A minibinder on the strands of an Algoriphagus DUF4625 protein

The surface covered by the binder is a set of neighbouring β-strands and their adjoining loops on a DUF4625 domain-containing protein from Algoriphagus. It mixes small polar side chains with aliphatic ones and has acidic residues at its margins. All structures and changes in binding described here are computed, and none has been confirmed by measurement.

The target sequence is MRNLKYLLVIAVAVFSFSCSSEDETPKLVEKSVTIEVEMDGNYADYLVTFSVHSMLSGTSTFVAPVLDQPTELNWSQVIEQGNTYTLSFEPDVPTISATSSAPIHSLGFVFNAVHLGGETDHSFQPLSATVNVLADGVVYRQFEFEAMPHGEVSVPLAEEISF

The starting 73-residue minibinder is DDDDDDDIYFIHVQLFRLRDGDDDKTYLAQLVVFTDNGINYVPATVEYDDDDDDKVKVEFEIDGNPYEIYVNI

A model of the two together, with the target as the first chain:
Amino acid sequence: MRNLKYLLVIAVAVFSFSCSSEDETPKLVEKSVTIEVEMDGNYADYLVTFSVHSMLSGTSTFVAPVLDQPTELNWSQVIEQGNTYTLSFEPDVPTISATSSAPIHSLGFVFNAVHLGGETDHSFQPLSATVNVLADGVVYRQFEFEAMPHGEVSVPLAEEISF
Amino acid sequence: DDDDDDDIYFIHVQLFRLRDGDDDKTYLAQLVVFTDNGINYVPATVEYDDDDDDKVKVEFEIDGNPYEIYVNI
């Protein structure tokens, strides 16, 4: 029997001291983070999976981000040992937006899309997506995703960002 | 085996059920596993839990170290 243990090893204590005052721990840079996904192509023919892992500074604590869009969905924790918040859905609008519930030092995310089947014709355009990571309201990083055509599982877009 | 080197801190699992109407439920698993050493795209084996229809067992390896997780379906 094997158990998956996840250990939280994201809090990186940057060792830098000032002699002028009492500093007990290095302070990590924290930002309010929004992840915005904009999809294009025949995205409604796909099952989209979007997972987020975010950390409060100086702790092992996860807090689910606020889901700004779509408003009718809720995060699920599909893994029993989970610190992972996941959406799995068939999109009917092209936008996902999620915002950290508190300032965070780092985040990880995965975005993927799998074609639901059926035949395609020459006019079919596979799902594509642009992922913007906003830090304090300003675009900090941008990523691109392209799904495979019918019959293949796409390579997920997976990124980890620290400030 | 000993698993005293890599620490997993974030897993993305996508399961999808192939074809409605099959007598046997068939799942594909796609895993992205975040460790202290980086992001790993790993193949996985999916196995039903006979005692619980609401979850599956997903097994995988990273650097020869075996792991298993339970995923709610």
């Amino acid at each position: 029997m094997r158990n998956l243990k996840y250990l939280l090893v994201i809090a990186v204590a940057v060792f830098s001291f000032s002699c002028s005052s009492e500093d007990e721990t290095p302070k990590l840079v924290e930002k309010s983070v929004t992840i915005e996904v904009e999809m294009d192509g025949n995205y409604a023919d796909y099952l989209v999976t979007f997972s987020v892992h975010s950390m409060l500074s100086g702790t092992s604590t996860f807090v689910a981000p606020v889901l700004d869009q779509p408003t009718e969905l809720n995060w699920s924790q599909v893994i029993e040992q989970g610190n992972t918040y996941t959406l799995s859905f068939e999109p009917d609008v092209p936008t996902i937006s999620a915002t950290s519930s508190a300032p965070i030092h780092s985040l990880g995310f995965v975005f993927n899309a799998v074609h639901l089947g059926g035949e395609t014709d020459h006019s079919f355009q596979p799902l594509s997506a642009t992922v913007n990571v906003l830090a304090d309201g300003v675009v900090y990083r941008q990523f691109e995703f392209e799904a495979m055509p019918h019959g293949e599982v796409s390579v997920p877009l997976a990124e980890e960002i620290s400030f | 085996d000993d698993d005293d080197d890599d620490d997993i801190y974030f897993i993305h699992v996508q399961l999808f059920r192939l074809r409605d109407g099959d007598d046997d439920k068939t799942y594909l698993a796609q895993l992205v596993v975040f460790t202290d050493n980086g992001i790993n795209y790993v193949p996985a084996t999916v196995e039903y839990d006979d005692d619980d229809d609401d979850k599956v067992k997903v097994e995988f390896e990273i650097d020869g170290n075996p792991y298993e997780i339970y995923v709610n379906i």

The binder's first strand runs across target Thr49, Ser51, His53 and Asn112. Its second and third strands cover Val110 and the stretch from Pro156 to Glu160, and its fifth pairs with the target backbone at Val78 and Glu80. All mutations are in the binder, and each candidate is made from and compared with the parent, the best design so far.

With D36A, the predicted interface is about as good as the parent's. Binder position 36 lies in a loop and makes no lasting contact with the target as either aspartate or alanine, so the charge appears to matter little there. The parent is retained.

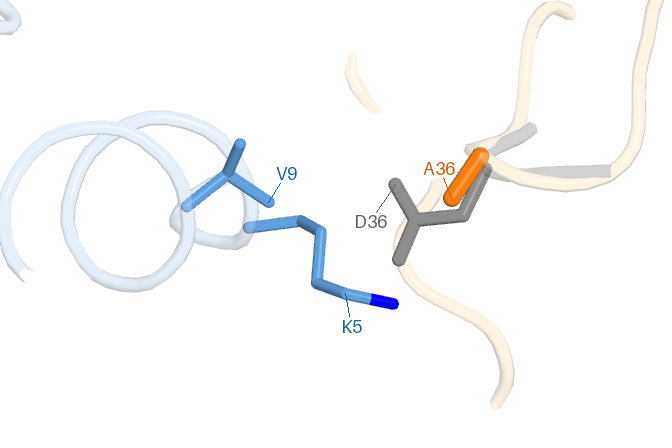
D36A near target Lys5 and Val9, with the old side chain in gray, the new one in orange and target residues in blue. Only one of the repeated predictions is pictured each time, with dashes for its possible hydrogen bonds; only those that persist from model to model count as bonds in the text.

Under I8R/H12L, predicted engagement of the target is reduced, and the pair is dropped. Binder Ile8 is a loop residue with no steady contact, but His12, on the first strand, lies against target Thr49, Ser51 and Val110 and hydrogen-bonds to Ser51. Leucine cannot make that bond, which may contribute. The candidate has no reliable modelled pose, however, and neither mutation is tested alone.

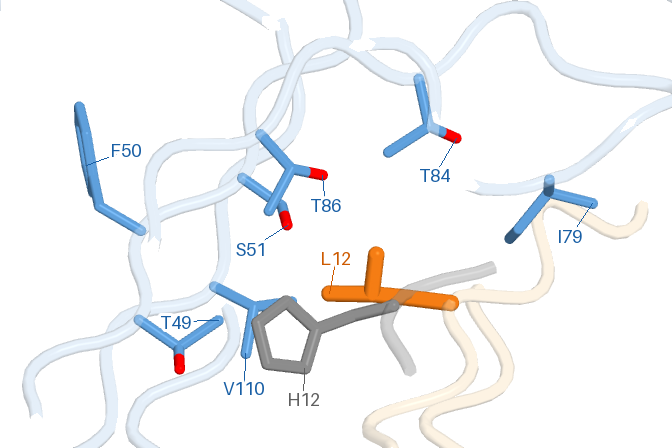
H12L laid onto the parent's pose, among target residues including Thr49, Ser51 and Val110.

The Q14D variant shows a large predicted gain in affinity and becomes the parent. Gln14, on the binder's first strand, hydrogen-bonds to target Thr49 and Asn112. Aspartate keeps both partners and shifts its packing from Thr49 to Asn112, while binder Gln30 loses its own bond to Asn112. The contacts alone do not account for so large a gain, but a short carboxylate may accept these hydrogen bonds with less flexibility to give up.

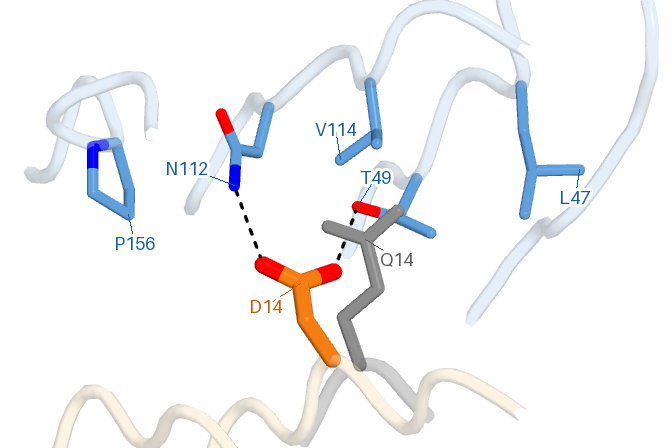
Q14D with target Thr49, Asn112 and their neighbours.

The I39L/Y70N variant is expected to bind far less strongly than the parent and is discarded. On the binder's third strand, Ile39 rests on target Ala158 and Glu159, whereas leucine reaches only Ala158. On the fifth, Tyr70 brushes target Val78, Ile79 and Glu80, and asparagine only Ile79. The pose shifts, with binder Tyr9 gaining packing on Glu160 and Ile69 leaving Ile79. Thinner packing in both regions is a plausible cause.

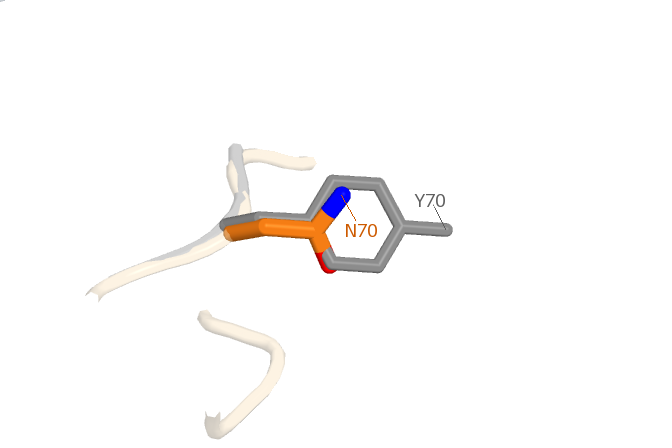
Y70N, with the old binder laid onto the new pose and no target residue close enough to draw.

The prediction is that Y41W/Y70F leaves binding essentially unchanged, so the parent stays. Like tyrosine, tryptophan at binder position 41 hydrogen-bonds to the backbone of target Pro156 and packs against Pro156 and Ala158. Phe70 keeps the light contacts of Tyr70. Each new ring seems to do the work of the old one.

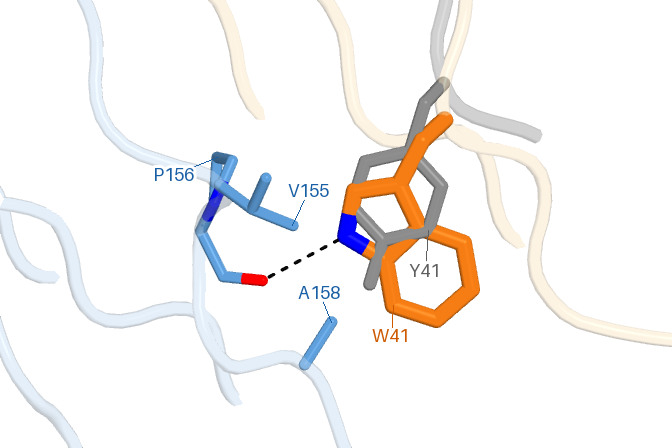
Y41W beside target Val155, Pro156 and Ala158.

For E68D/V71I, the modelled interface is poorer than the parent's, and neither fifth-strand mutation is kept. Binder position 68 has no regular partner before or after, and position 71 only grazes target Val78 in both forms. The pose moves, but the contacts do not explain the loss.

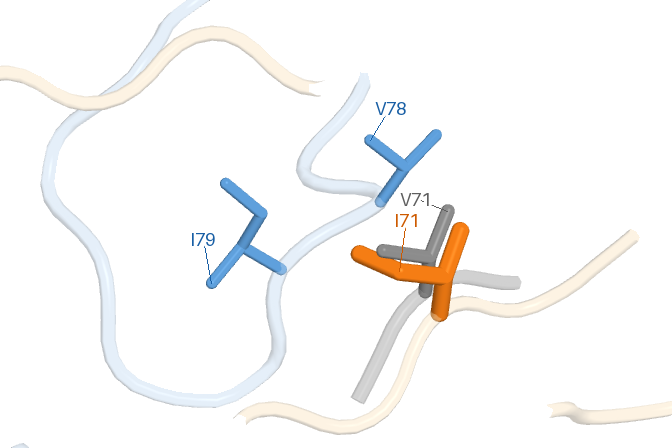
V71I near target Val78 and Ile79, with the old binder laid onto the new pose.

The effect of I11V is a reduction in predicted engagement, and isoleucine is retained. Ile11, on the binder's first strand, packs against target Ile79 and makes a backbone hydrogen bond with Thr84. Valine still meets Ile79, but the bond is gone. Removing a methyl group may change how the strand seats against the target.

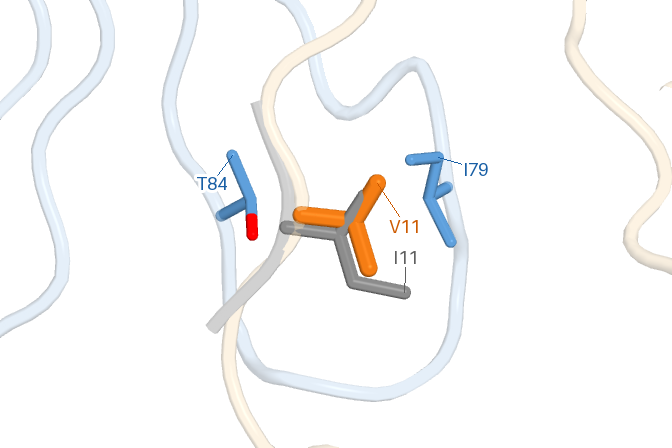
I11V with target Ile79 and Thr84.

Variant Y9N/K55L gives a computed loss in affinity and is set aside. Binder Tyr9 packs on target His53, hydrogen-bonds to Glu160 and makes backbone hydrogen bonds with His53 and Asn83. Asparagine preserves only the backbone bond to His53. On the binder's fourth strand, leucine abolishes the salt bridge between Lys55 and target Glu80. Binder Gln30 regains its bond to Asn112, but this apparently cannot offset the lost ring, the lost charge, or both.

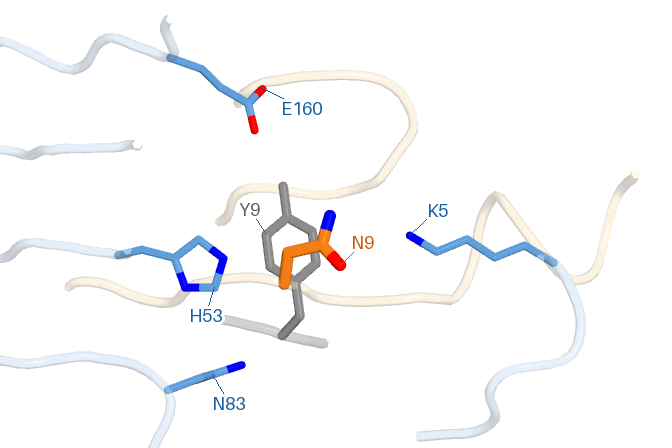
Y9N with target residues including His53, Asn83 and Glu160.

In the model, D5A/F16Y/Y70T/N72L binds more strongly than the parent and replaces it. Binder Phe16 packs on target Val114, while tyrosine also reaches Val153 and adds a hydrogen bond to Asn112. Thr70 settles against target Glu80, which Tyr70 only brushed. Leu72 keeps the backbone pairing of Asn72 with Val78 and adds nonpolar packing on that valine. Loop position 5 stays out of contact. The new interactions all suit their partners, but their shares of the gain cannot be separated.

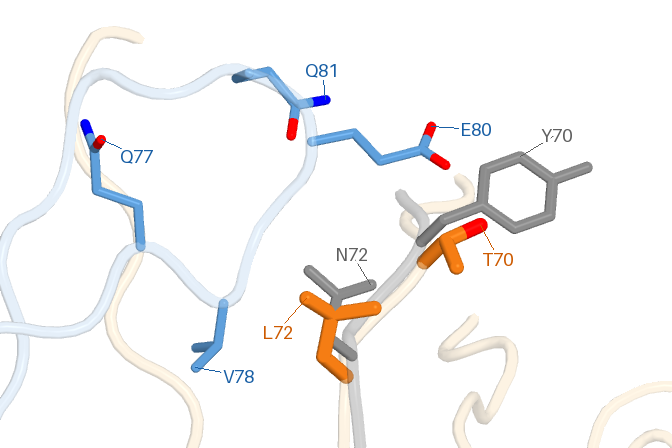
Y70T and N72L beside target Gln77, Val78, Glu80 and Gln81.

F10V is predicted to weaken binding greatly and is not carried forward. The ring of binder Phe10 lies across target Ser51, Val52, His53, Thr84, Gly108, Phe109 and Val110, where glycine and serine presumably leave room for it. Valine makes only glancing contact with Ile79 and Thr84. Its neighbours rearrange: binder Ile11 moves from Ile79 to Val110, Phe34 moves from Val110 to Gly108, and Tyr9 loses its bond to Glu160. The ring thus appears to anchor the interface.

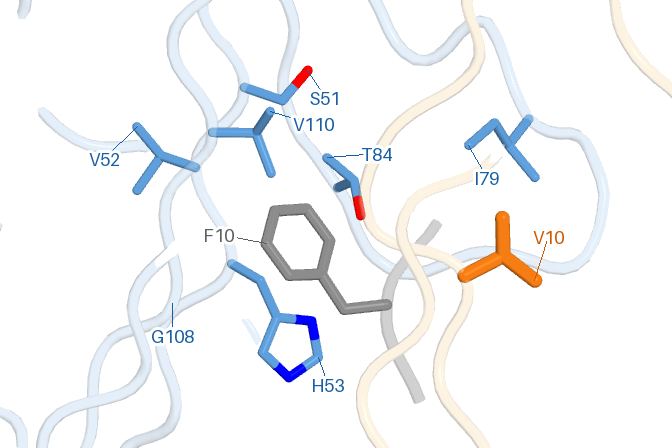
F10V with target residues including Ser51, His53, Thr84, Gly108 and Val110.

The predicted interface of Y41R/P43Y is better than the parent's, and both third-strand mutations are adopted. Arg41 keeps the hydrogen bond to the backbone of target Pro156 but gives up tyrosine's packing on Pro156 and Ala158. Tyr43 lightly touches target Val153 and Ser154, where proline made no steady contact. The pose shifts, and binder Gln30 bonds to Asn112 again. Arginine is a good donor to a carbonyl, and replacing proline may relax the strand, though neither effect is isolated.

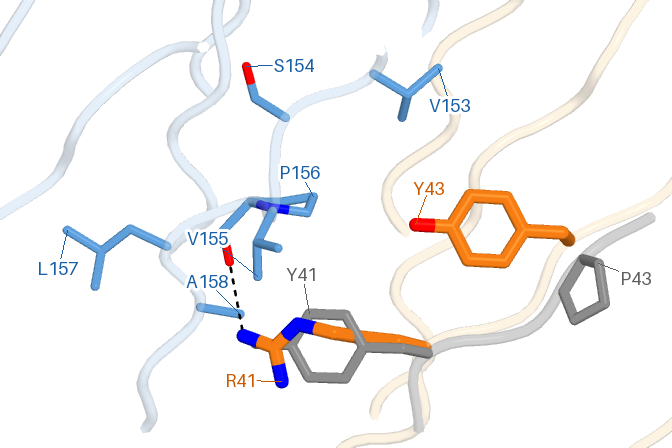
Y41R and P43Y along target Val153 to Ala158, with the old binder laid onto the new pose.

With R17L/Y48H, computed engagement is improved, and the candidate becomes the parent. Arg17, on the binder's first strand, grazes target Leu4 to Leu7, whereas leucine has no persistent contact. Binder position 48 has none before or after. The pose shifts, but the contacts offer no clear reason for the improvement.

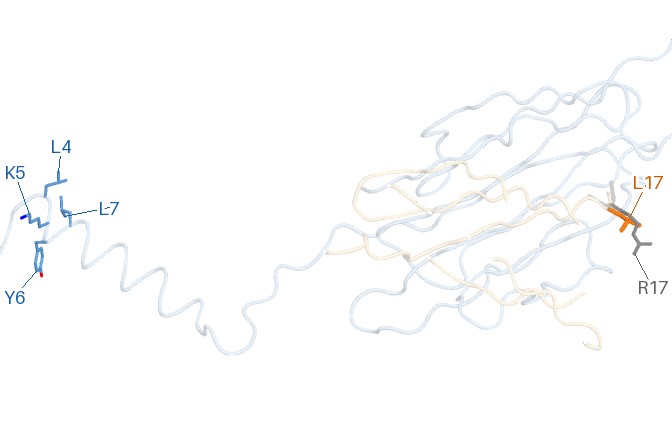
R17L near target Leu4, Lys5, Tyr6 and Leu7.

The I8V/A44V variant shows no appreciable change in predicted affinity, and the parent stands. Both binder positions, one in a loop and one on the third strand, stay clear of the target, consistent with their tolerating these modest changes in size.

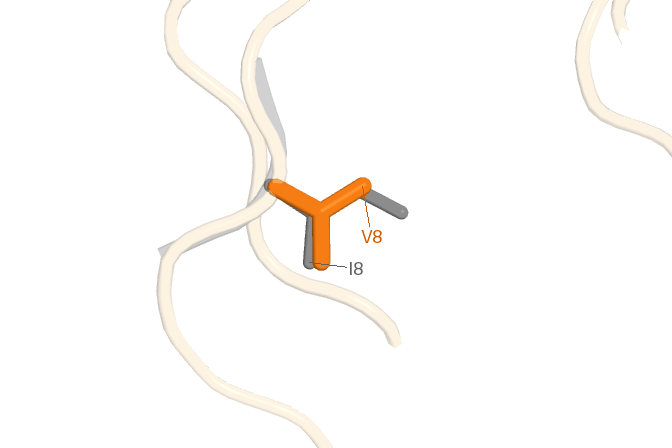
I8V, with no target residue close enough to draw.

It seems from the modelling that D3P/T45I binds much less strongly than the parent, and it is abandoned. Neither binder Asp3, in a loop, nor Thr45, on the third strand, has a steady target contact, yet the candidate adopts no dependable pose. The contacts cannot explain this, and an effect on the binder's own structure is only a possibility.

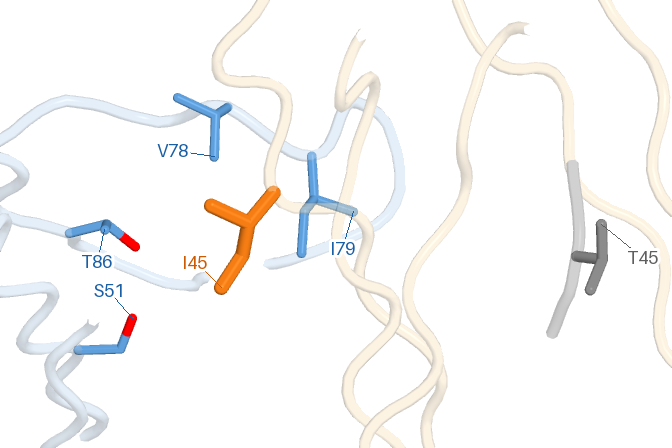
T45I laid onto the parent's pose, with target Ser51, Val78, Ile79 and Thr86.

The calculation suggests that Y9T/D14E/F34W/E68N weakens binding sharply, so none of these mutations is kept. Binder Thr9 loses tyrosine's contacts with target His53 and Glu160 and merely grazes Phe62. The longer Glu14 still bonds to Asn112 but no longer to Thr49, and binder His12 also loses a bond to Thr49. On the second strand, Trp34 keeps the packing of Phe34 on target Val110 and Ala158 but not on Glu159 and Glu160. Asn68 adds only a light touch on Gln81. Several of these losses could contribute.

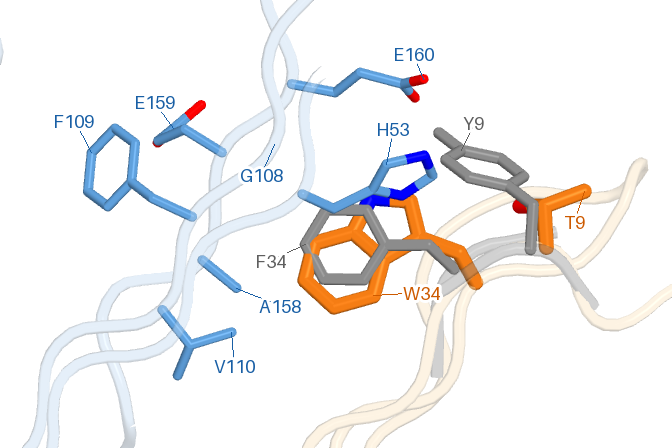
F34W and Y9T with target residues including His53, Val110 and Ala158 to Glu160.

For Y9F, the predicted interface is about equal to that of the parent, which is retained. Binder Phe9 still packs on target His53 and rests against Glu160 instead of hydrogen-bonding to it. The tyrosine hydroxyl therefore appears dispensable.

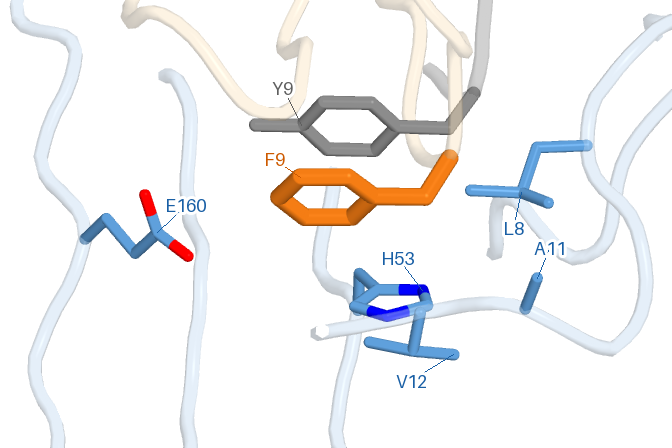
Y9F with target residues including His53 and Glu160.

Under I8V/Y9F, modelled engagement is comparable to the parent's, and the pair is not adopted. Binder position 8 remains out of contact, while Phe9 packs on target His53 alone. This suggests that the ring against His53 matters more than any contact with Glu160.

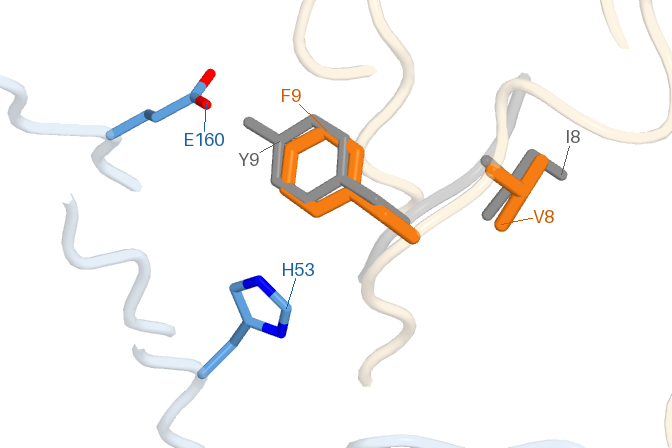
Y9F and I8V, with target His53 and Glu160.

Variant V32F gives a large predicted loss in affinity and is discarded. Val32, on the binder's second strand, fits against target Val110 and Pro156. Phenylalanine keeps both and also reaches Ala158, but binder His12 loses its bond to Thr49, Gln30 its bond to Asn112, and Phe34 its packing on Glu159. The ring probably overfills the space and disturbs the contacts around it.

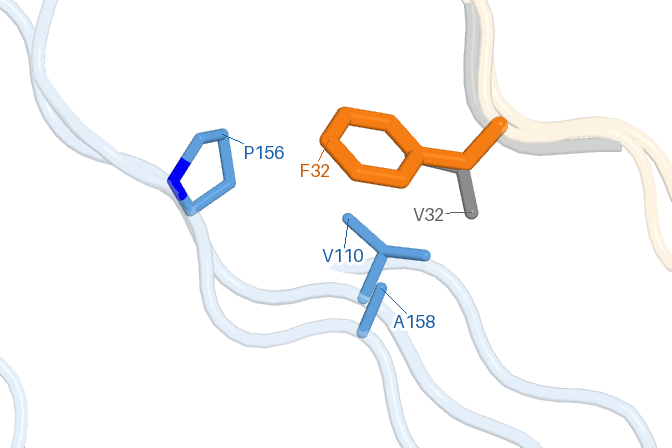
V32F with target Val110, Pro156 and Ala158, the old binder laid onto the new pose.

The best design overall is the R17L/Y48H candidate, which also carries D5A, Q14D, F16Y, Y41R, P43Y, Y70T and N72L. Its interface is modelled with confidence, and it is predicted to bind far better than the starting design.

Its sequence is DDDDADDIYFIHVDLYLLRDGDDDKTYLAQLVVFTDNGINRVYATVEHDDDDDDKVKVEFEIDGNPYEITVLI

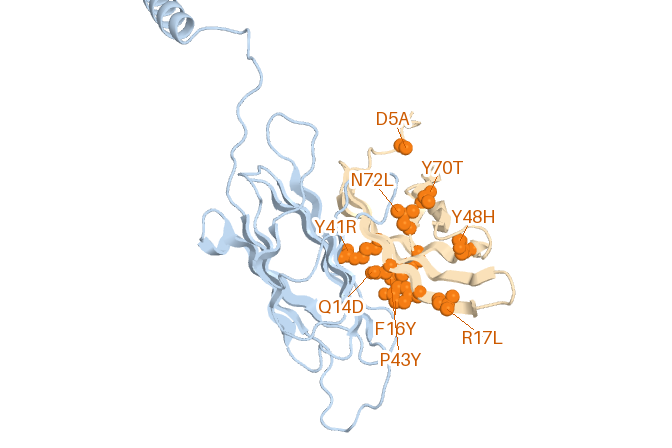
The final complex, with the target in pale blue, the binder in pale orange and side chains that differ from the start as orange spheres.

Against this target, the predictions favor a first strand with a large ring at binder position 10, over target Ser51, Gly108 and Val110, and isoleucine at position 11, against Ile79. Tyrosine or phenylalanine serves at position 9, beside His53. The polar patch of target Thr49, Ser51 and Asn112 is met by hydrogen-bonding side chains: binder His12, Tyr16, Gln30 and, with the clearest support, the short Asp14.

The favored design covers target Val110 and Pro156 to Glu160 with a compact Val32 flanked by Phe34 and Ile39, and offers the Pro156 backbone a hydrogen bond from position 41. At the other edge, binder Thr70 and Leu72 pair with target Glu80 and Val78, and Lys55 answers the charge of Glu80, although these residues are tested only in combinations. The predictions argue most directly against shrinking binder positions 10 or 11 and against a bulky ring at position 32. They also caution that residues with no target contact are not always free to change.